# Side-chain swaps in a nanobody against a DUF1934 family protein

The target was a DUF1934 family protein from Pseudostreptobacillus hongkongensis, possibly a single domain of it: MEIEFLNLLDNERSVHNIECLMKENKYKFSIEKDEYEISIFDNELHISRMGEISYINKHKKGKITKSNMSLKDMSFDVYIVTTKLDIDDKNINLMYNMYTDRNAINLISSFDIKIKF

The starting nanobody, numbered sequentially rather than by an antibody scheme: EVQLVESGGGLVQPGGSLRLSCAASGRTSGILIRGWFRQAPGQEREFVALILVNYGRTDYSDSAKGRFTISRDNAKNTVYLQMNSLKPEDTGVYFCAAYRLSRDGKLYWGQGTQVTVSS

Every structure and every effect on binding described here came from computation, not experiment.

## The CDR loops and the target's charged residues

Round 1 was I33L + D59L. Binder I33 rested on target L71, while D59 grazed target D73 and M74. The pair scored level with the starting design and was not kept. L33 held the same contact, and L59 leaned more fully on D73 and M74 to no apparent benefit.

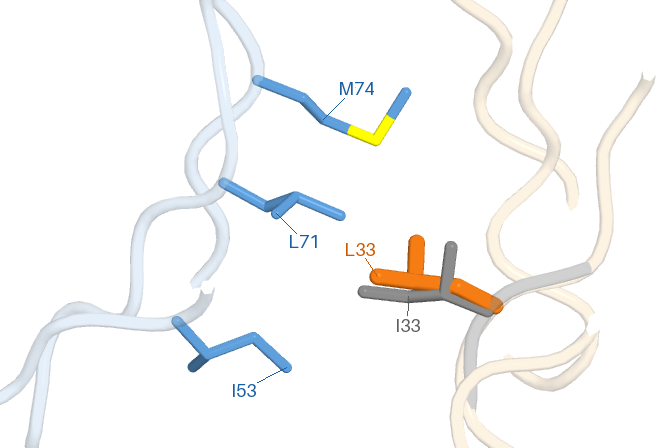
I33L near target I53, L71 and M74, with the old side chain gray, the new one orange and target residues blue. Throughout, dashed lines are the polar contacts of just the one model drawn; the text follows the consensus of the predictions, so the two can differ.

Round 2 tried S102->G in CDR3, where the serine's backbone hydrogen-bonded to target R49. The prediction was essentially unchanged. The variant could not be placed reliably, so its contacts offered no explanation.

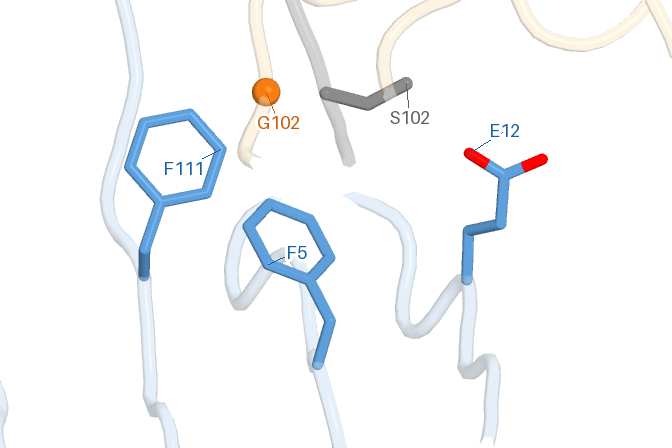
S102->G near target F5, E12 and F111.

Round 3 combined R100->Y + L107->M. Binder R100 formed salt bridges with target D10 and E12, and binder L107 lay against target E52. Neither a predicted gain nor a loss followed. Y100 hydrogen-bonded to D10, perhaps partly replacing the salt bridges, while M107 only brushed E52.

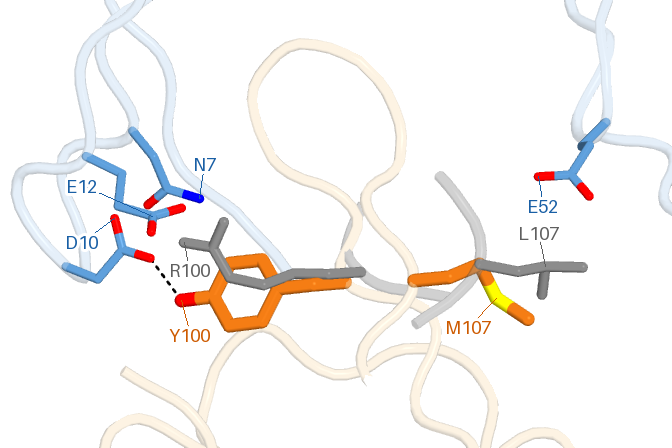
R100->Y + L107->M near target N7, D10, E12 and E52.

In round 4, K106->I replaced a CDR3 lysine that skimmed target E32 and E52. It scored about the same. I106 found no lasting partner, suggesting that the lysine had contributed little.

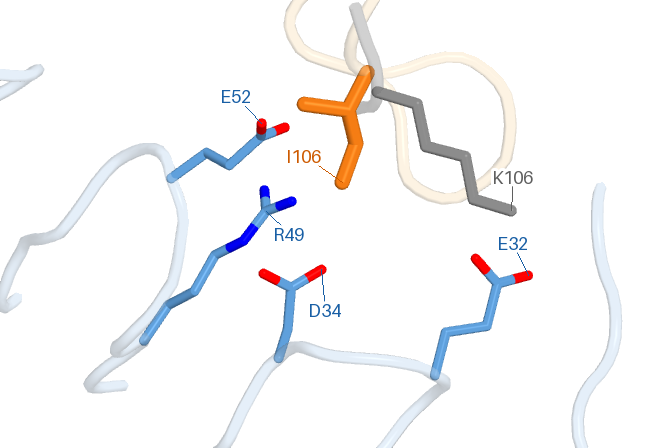
K106->I near target E32, D34, R49 and E52.

Round 5 made R27->Y + S29->N in CDR1, where R27 lay against target E12 and S29 hydrogen-bonded to target D10. The result was another tie. Y27 settled on D10, N29 lost touch, and CDR3 picked up contacts with target F5, S14 and F111, possibly evening things out.

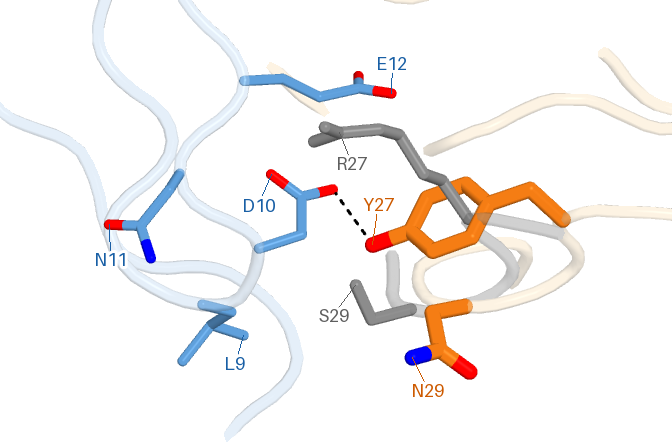
R27->Y + S29->N near target L9, D10, N11 and E12.

Round 6 tried S102->D, at the serine whose backbone bonded to target R49. It scored on a par with the starting design, which remained the current lead. The modelled placement was too uncertain to interpret.

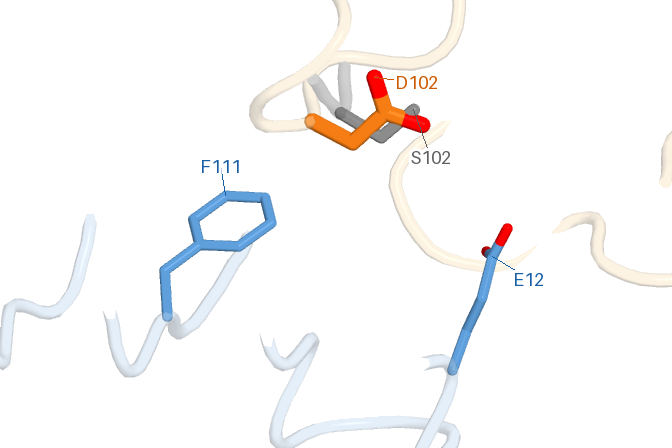
S102->D near target E12 and F111.

## CDR3 against the target's strands

Round 7 was D104->R, at a CDR3 aspartate with no consistent target contact. It scored far above the start and became the current lead. R104 packed on target F5 and I31, formed salt bridges with E32 and D34, and hydrogen-bonded to Y36. Arginine probably suited this site because its long stem could cover hydrophobic residues while its tip reached the acids, despite the like charge of target R49 nearby. The nanobody also shifted, with R104 taking over partners that had belonged to binder R103.

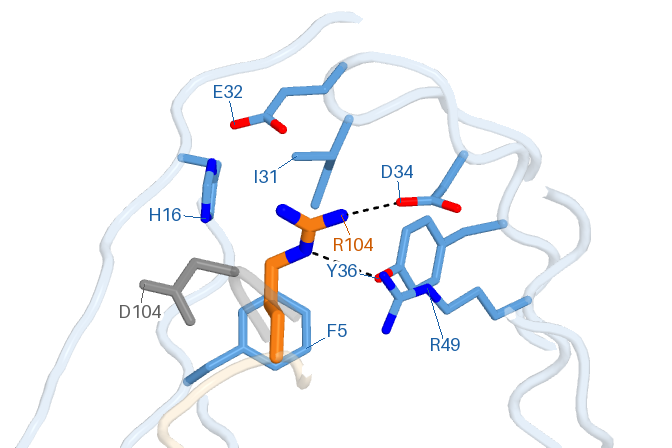
D104->R near target F5, I31, E32, D34, Y36 and R49.

Round 8 paired Y55->M + S102->Q. In the new pose, binder Y55 in CDR2 touched target T100, N106 and I108 and bonded to the backbone of target L107. Binder S102 bonded to target N7 through its backbone, and also to E12. The predicted loss was large. M55 kept only T100 and N106, while Q102 kept the N7 bond but merely rested on E12. Losing the ring, the polar bonds or both could have been responsible.

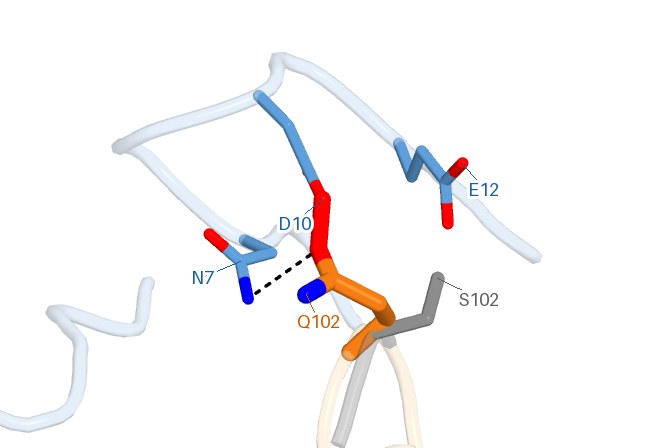
S102->Q near target N7, D10 and E12.

Round 9 tested R27->L + S102->P, removing the binder's R27 salt bridge to target E12 and the serine that bonded to target N7 and E12. This scored far below the current lead. No trustworthy pose emerged. Proline lacks a backbone NH and might have disrupted the N7 bond, but the lost charge could also have mattered.

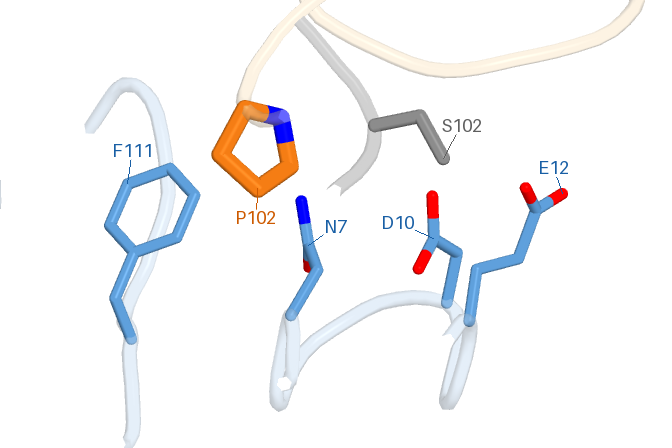
S102->P near target N7, D10, E12 and F111, with the variant overlaid on the earlier design's pose.

Round 10 made L101->F, at a CDR3 leucine resting on target F111. A large predicted loss resulted. F101 reached target M69, M98 and I108, but the nanobody moved and its framework F47 lost contact with target D73 and M74. The ring was probably too bulky to fit without disturbing the rest of the interface.

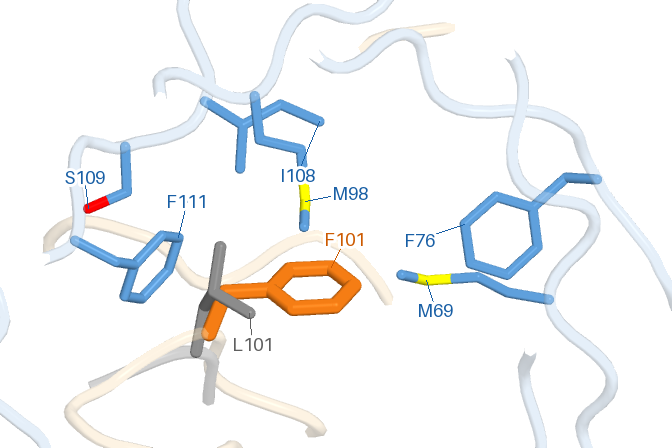
L101->F near target M69, F76, M98, I108, S109 and F111.

## Around the target's L9 and D10 loop

Round 11 tried G30->L, at a CDR1 glycine with no stable hold on the target. It scored above the current lead and replaced it, carrying R104 along. L30 packed on target L9 and D10, likely giving that loop a hydrophobic partner where there had been no side chain. Binder L52 also gained target F76, although binder Y55 lost some contacts.

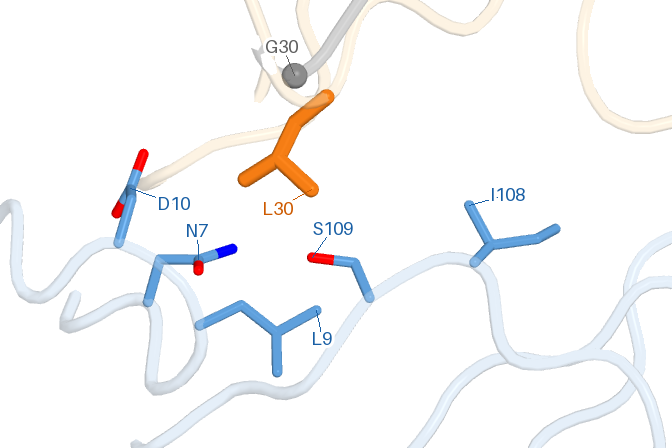
G30->L near target N7, L9, D10, I108 and S109.

Round 12 revisited S102->G, with the serine now hydrogen-bonded to target D10 and E12 and, through its backbone, to N7. This time there was a predicted loss. G102 kept only the backbone bond, and binder L30 slipped off target L9. The hydroxyl apparently mattered once it faced these acids, which would explain why the same swap was neutral in the starting pose.

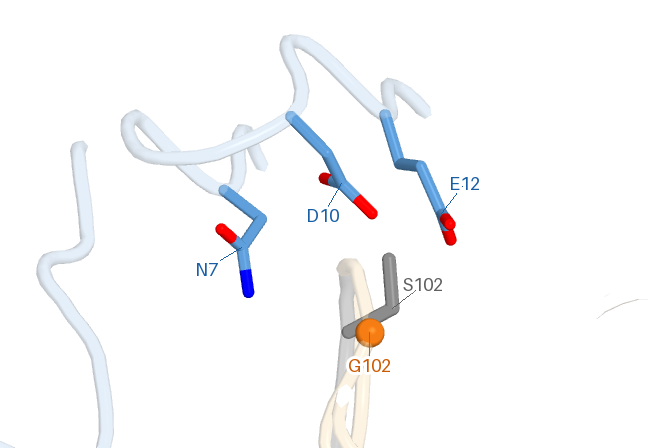
S102->G near target N7, D10 and E12.

## CDR2 and CDR3 on the hydrophobic face

Round 13 joined L52->Y + G105->I. Binder L52 sat on target F76, and the backbone of G105 bonded to target R49. The design scored far below the current lead. Y52 left F76 for target T100, and binder Y55 lost F76 too. I105 kept its backbone bond and added target I53 and M69. Uncovering F76 was a plausible cause, though crowding at position 105 could have contributed.

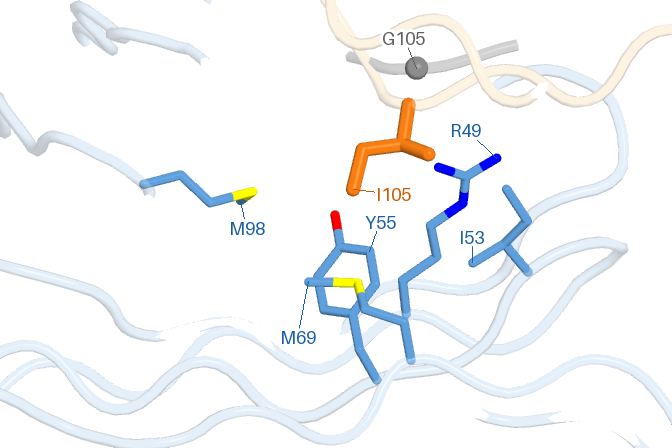
G105->I near target R49, I53, Y55, M69 and M98.

Round 14 was L101->N. The leucine then packed on target M98, S109 and F111, with a backbone bond to S109. The swap brought a predicted loss. N101 still touched F111 and made backbone bonds to target N7 and S109, but no longer reached M98. Together with round 10, this suggested a site that preferred a medium-sized hydrophobic side chain.

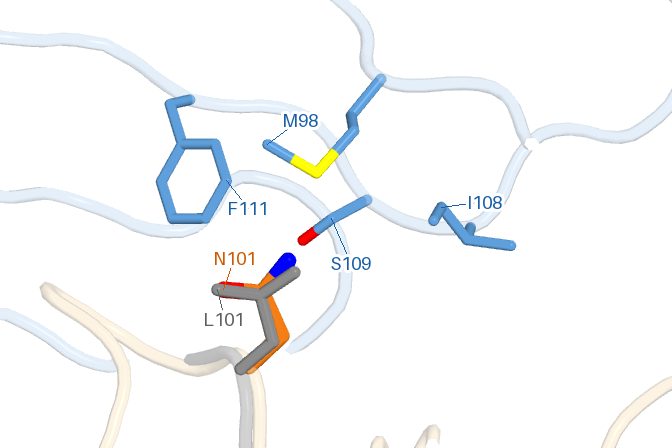
L101->N near target M98, I108, S109 and F111.

Round 15 tried N54->E + G105->I. In CDR2, N54 rested on target I108, while binder G105 made its backbone bond to target R49. The pair scored below the current lead. E54 only grazed target T100, and I105 touched I53 but lost the R49 bond. Either lost contact might have explained the drop.

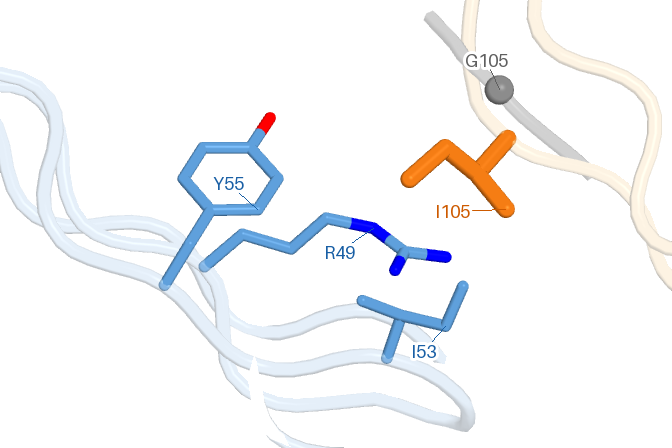
G105->I near target R49, I53 and Y55.

Round 16 combined Y55->F + R103->A. Binder Y55 packed on target F76, T100 and I108 and bonded to the D77 backbone. R103 lay along target E12, R13 and S14, forming a salt bridge with E12. A predicted gain made this the current lead. F55 kept all three packing partners without the hydroxyl, and A103 tucked against target F5, E12 and R13. The ring may have been what counted at 55, and alanine may have eased crowding or repulsion near R13, but neither swap was tested alone.

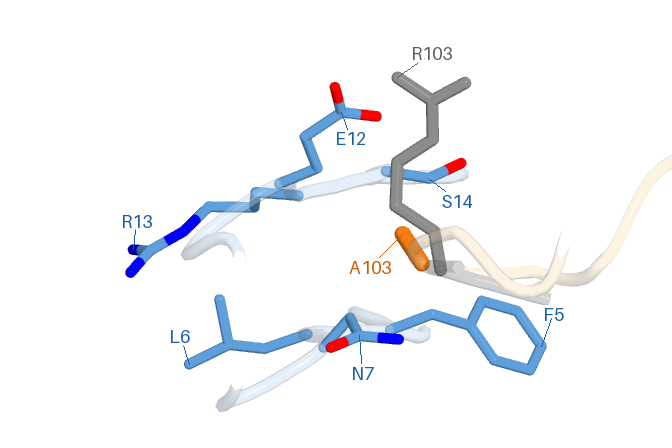
R103->A near target F5, L6, N7, E12, R13 and S14.

Round 17 tested N54->E by itself, again replacing the asparagine on target I108. It scored below the current lead and was dropped. E54 made no lasting contact, and binder L52 and F55 both lost target F76. A charge was probably unwelcome beside this hydrophobic patch, which also fitted round 15.

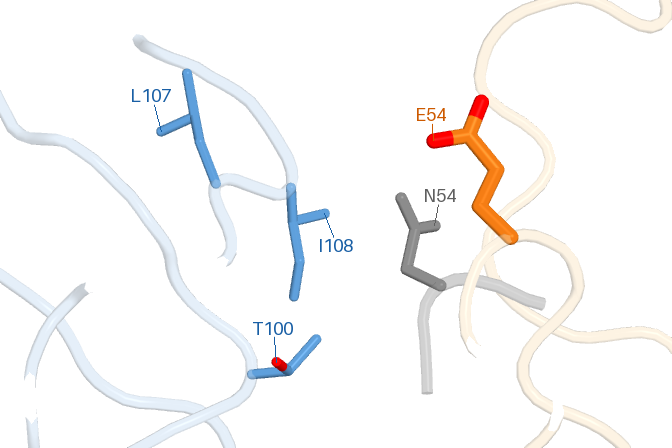
N54->E near target T100, L107 and I108.

## The whole interface

The best design, from round 16, carried G30->L + Y55->F + R103->A + D104->R. It scored far above the start and had a confidently predicted interface.

Its sequence was: EVQLVESGGGLVQPGGSLRLSCAASGRTSLILIRGWFRQAPGQEREFVALILVNFGRTDYSDSAKGRFTISRDNAKNTVYLQMNSLKPEDTGVYFCAAYRLSARGKLYWGQGTQVTVSS

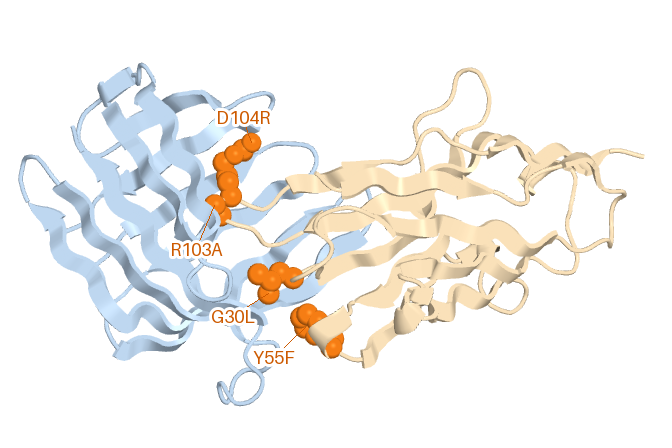
The final complex, with the target pale blue, the binder pale orange and side chains differing from the start as orange spheres.

The predictions favored, above all, arginine at binder position 104, spanning target F5 and I31 and the acids E32 and D34. Nearby they favored leucine at 101 against target F111, serine at 102 bonding to target N7 and E12, and leucine at 30 on the target's L9 and D10 loop. Alanine at 103 and phenylalanine at 55 were favored as a pair.

The rest of the modelled grip was largely hydrophobic. Binder L32, I33, L52 and F55 covered target F76, while binder F37, F47 and L50 met the target's L71 to M74 stretch. Binder R27 and R100 paired with the target's acids around E12, though both had been replaceable in the starting pose.

The predictions argued against an aromatic ring or a polar amide at 101, glutamate at 54, and glycine at 102 once R104 was present. Glutamine or proline at 102, leucine at 27, methionine at 55, tyrosine at 52 and isoleucine at 105 appeared only in losing pairs, so each remained suspect without being individually to blame.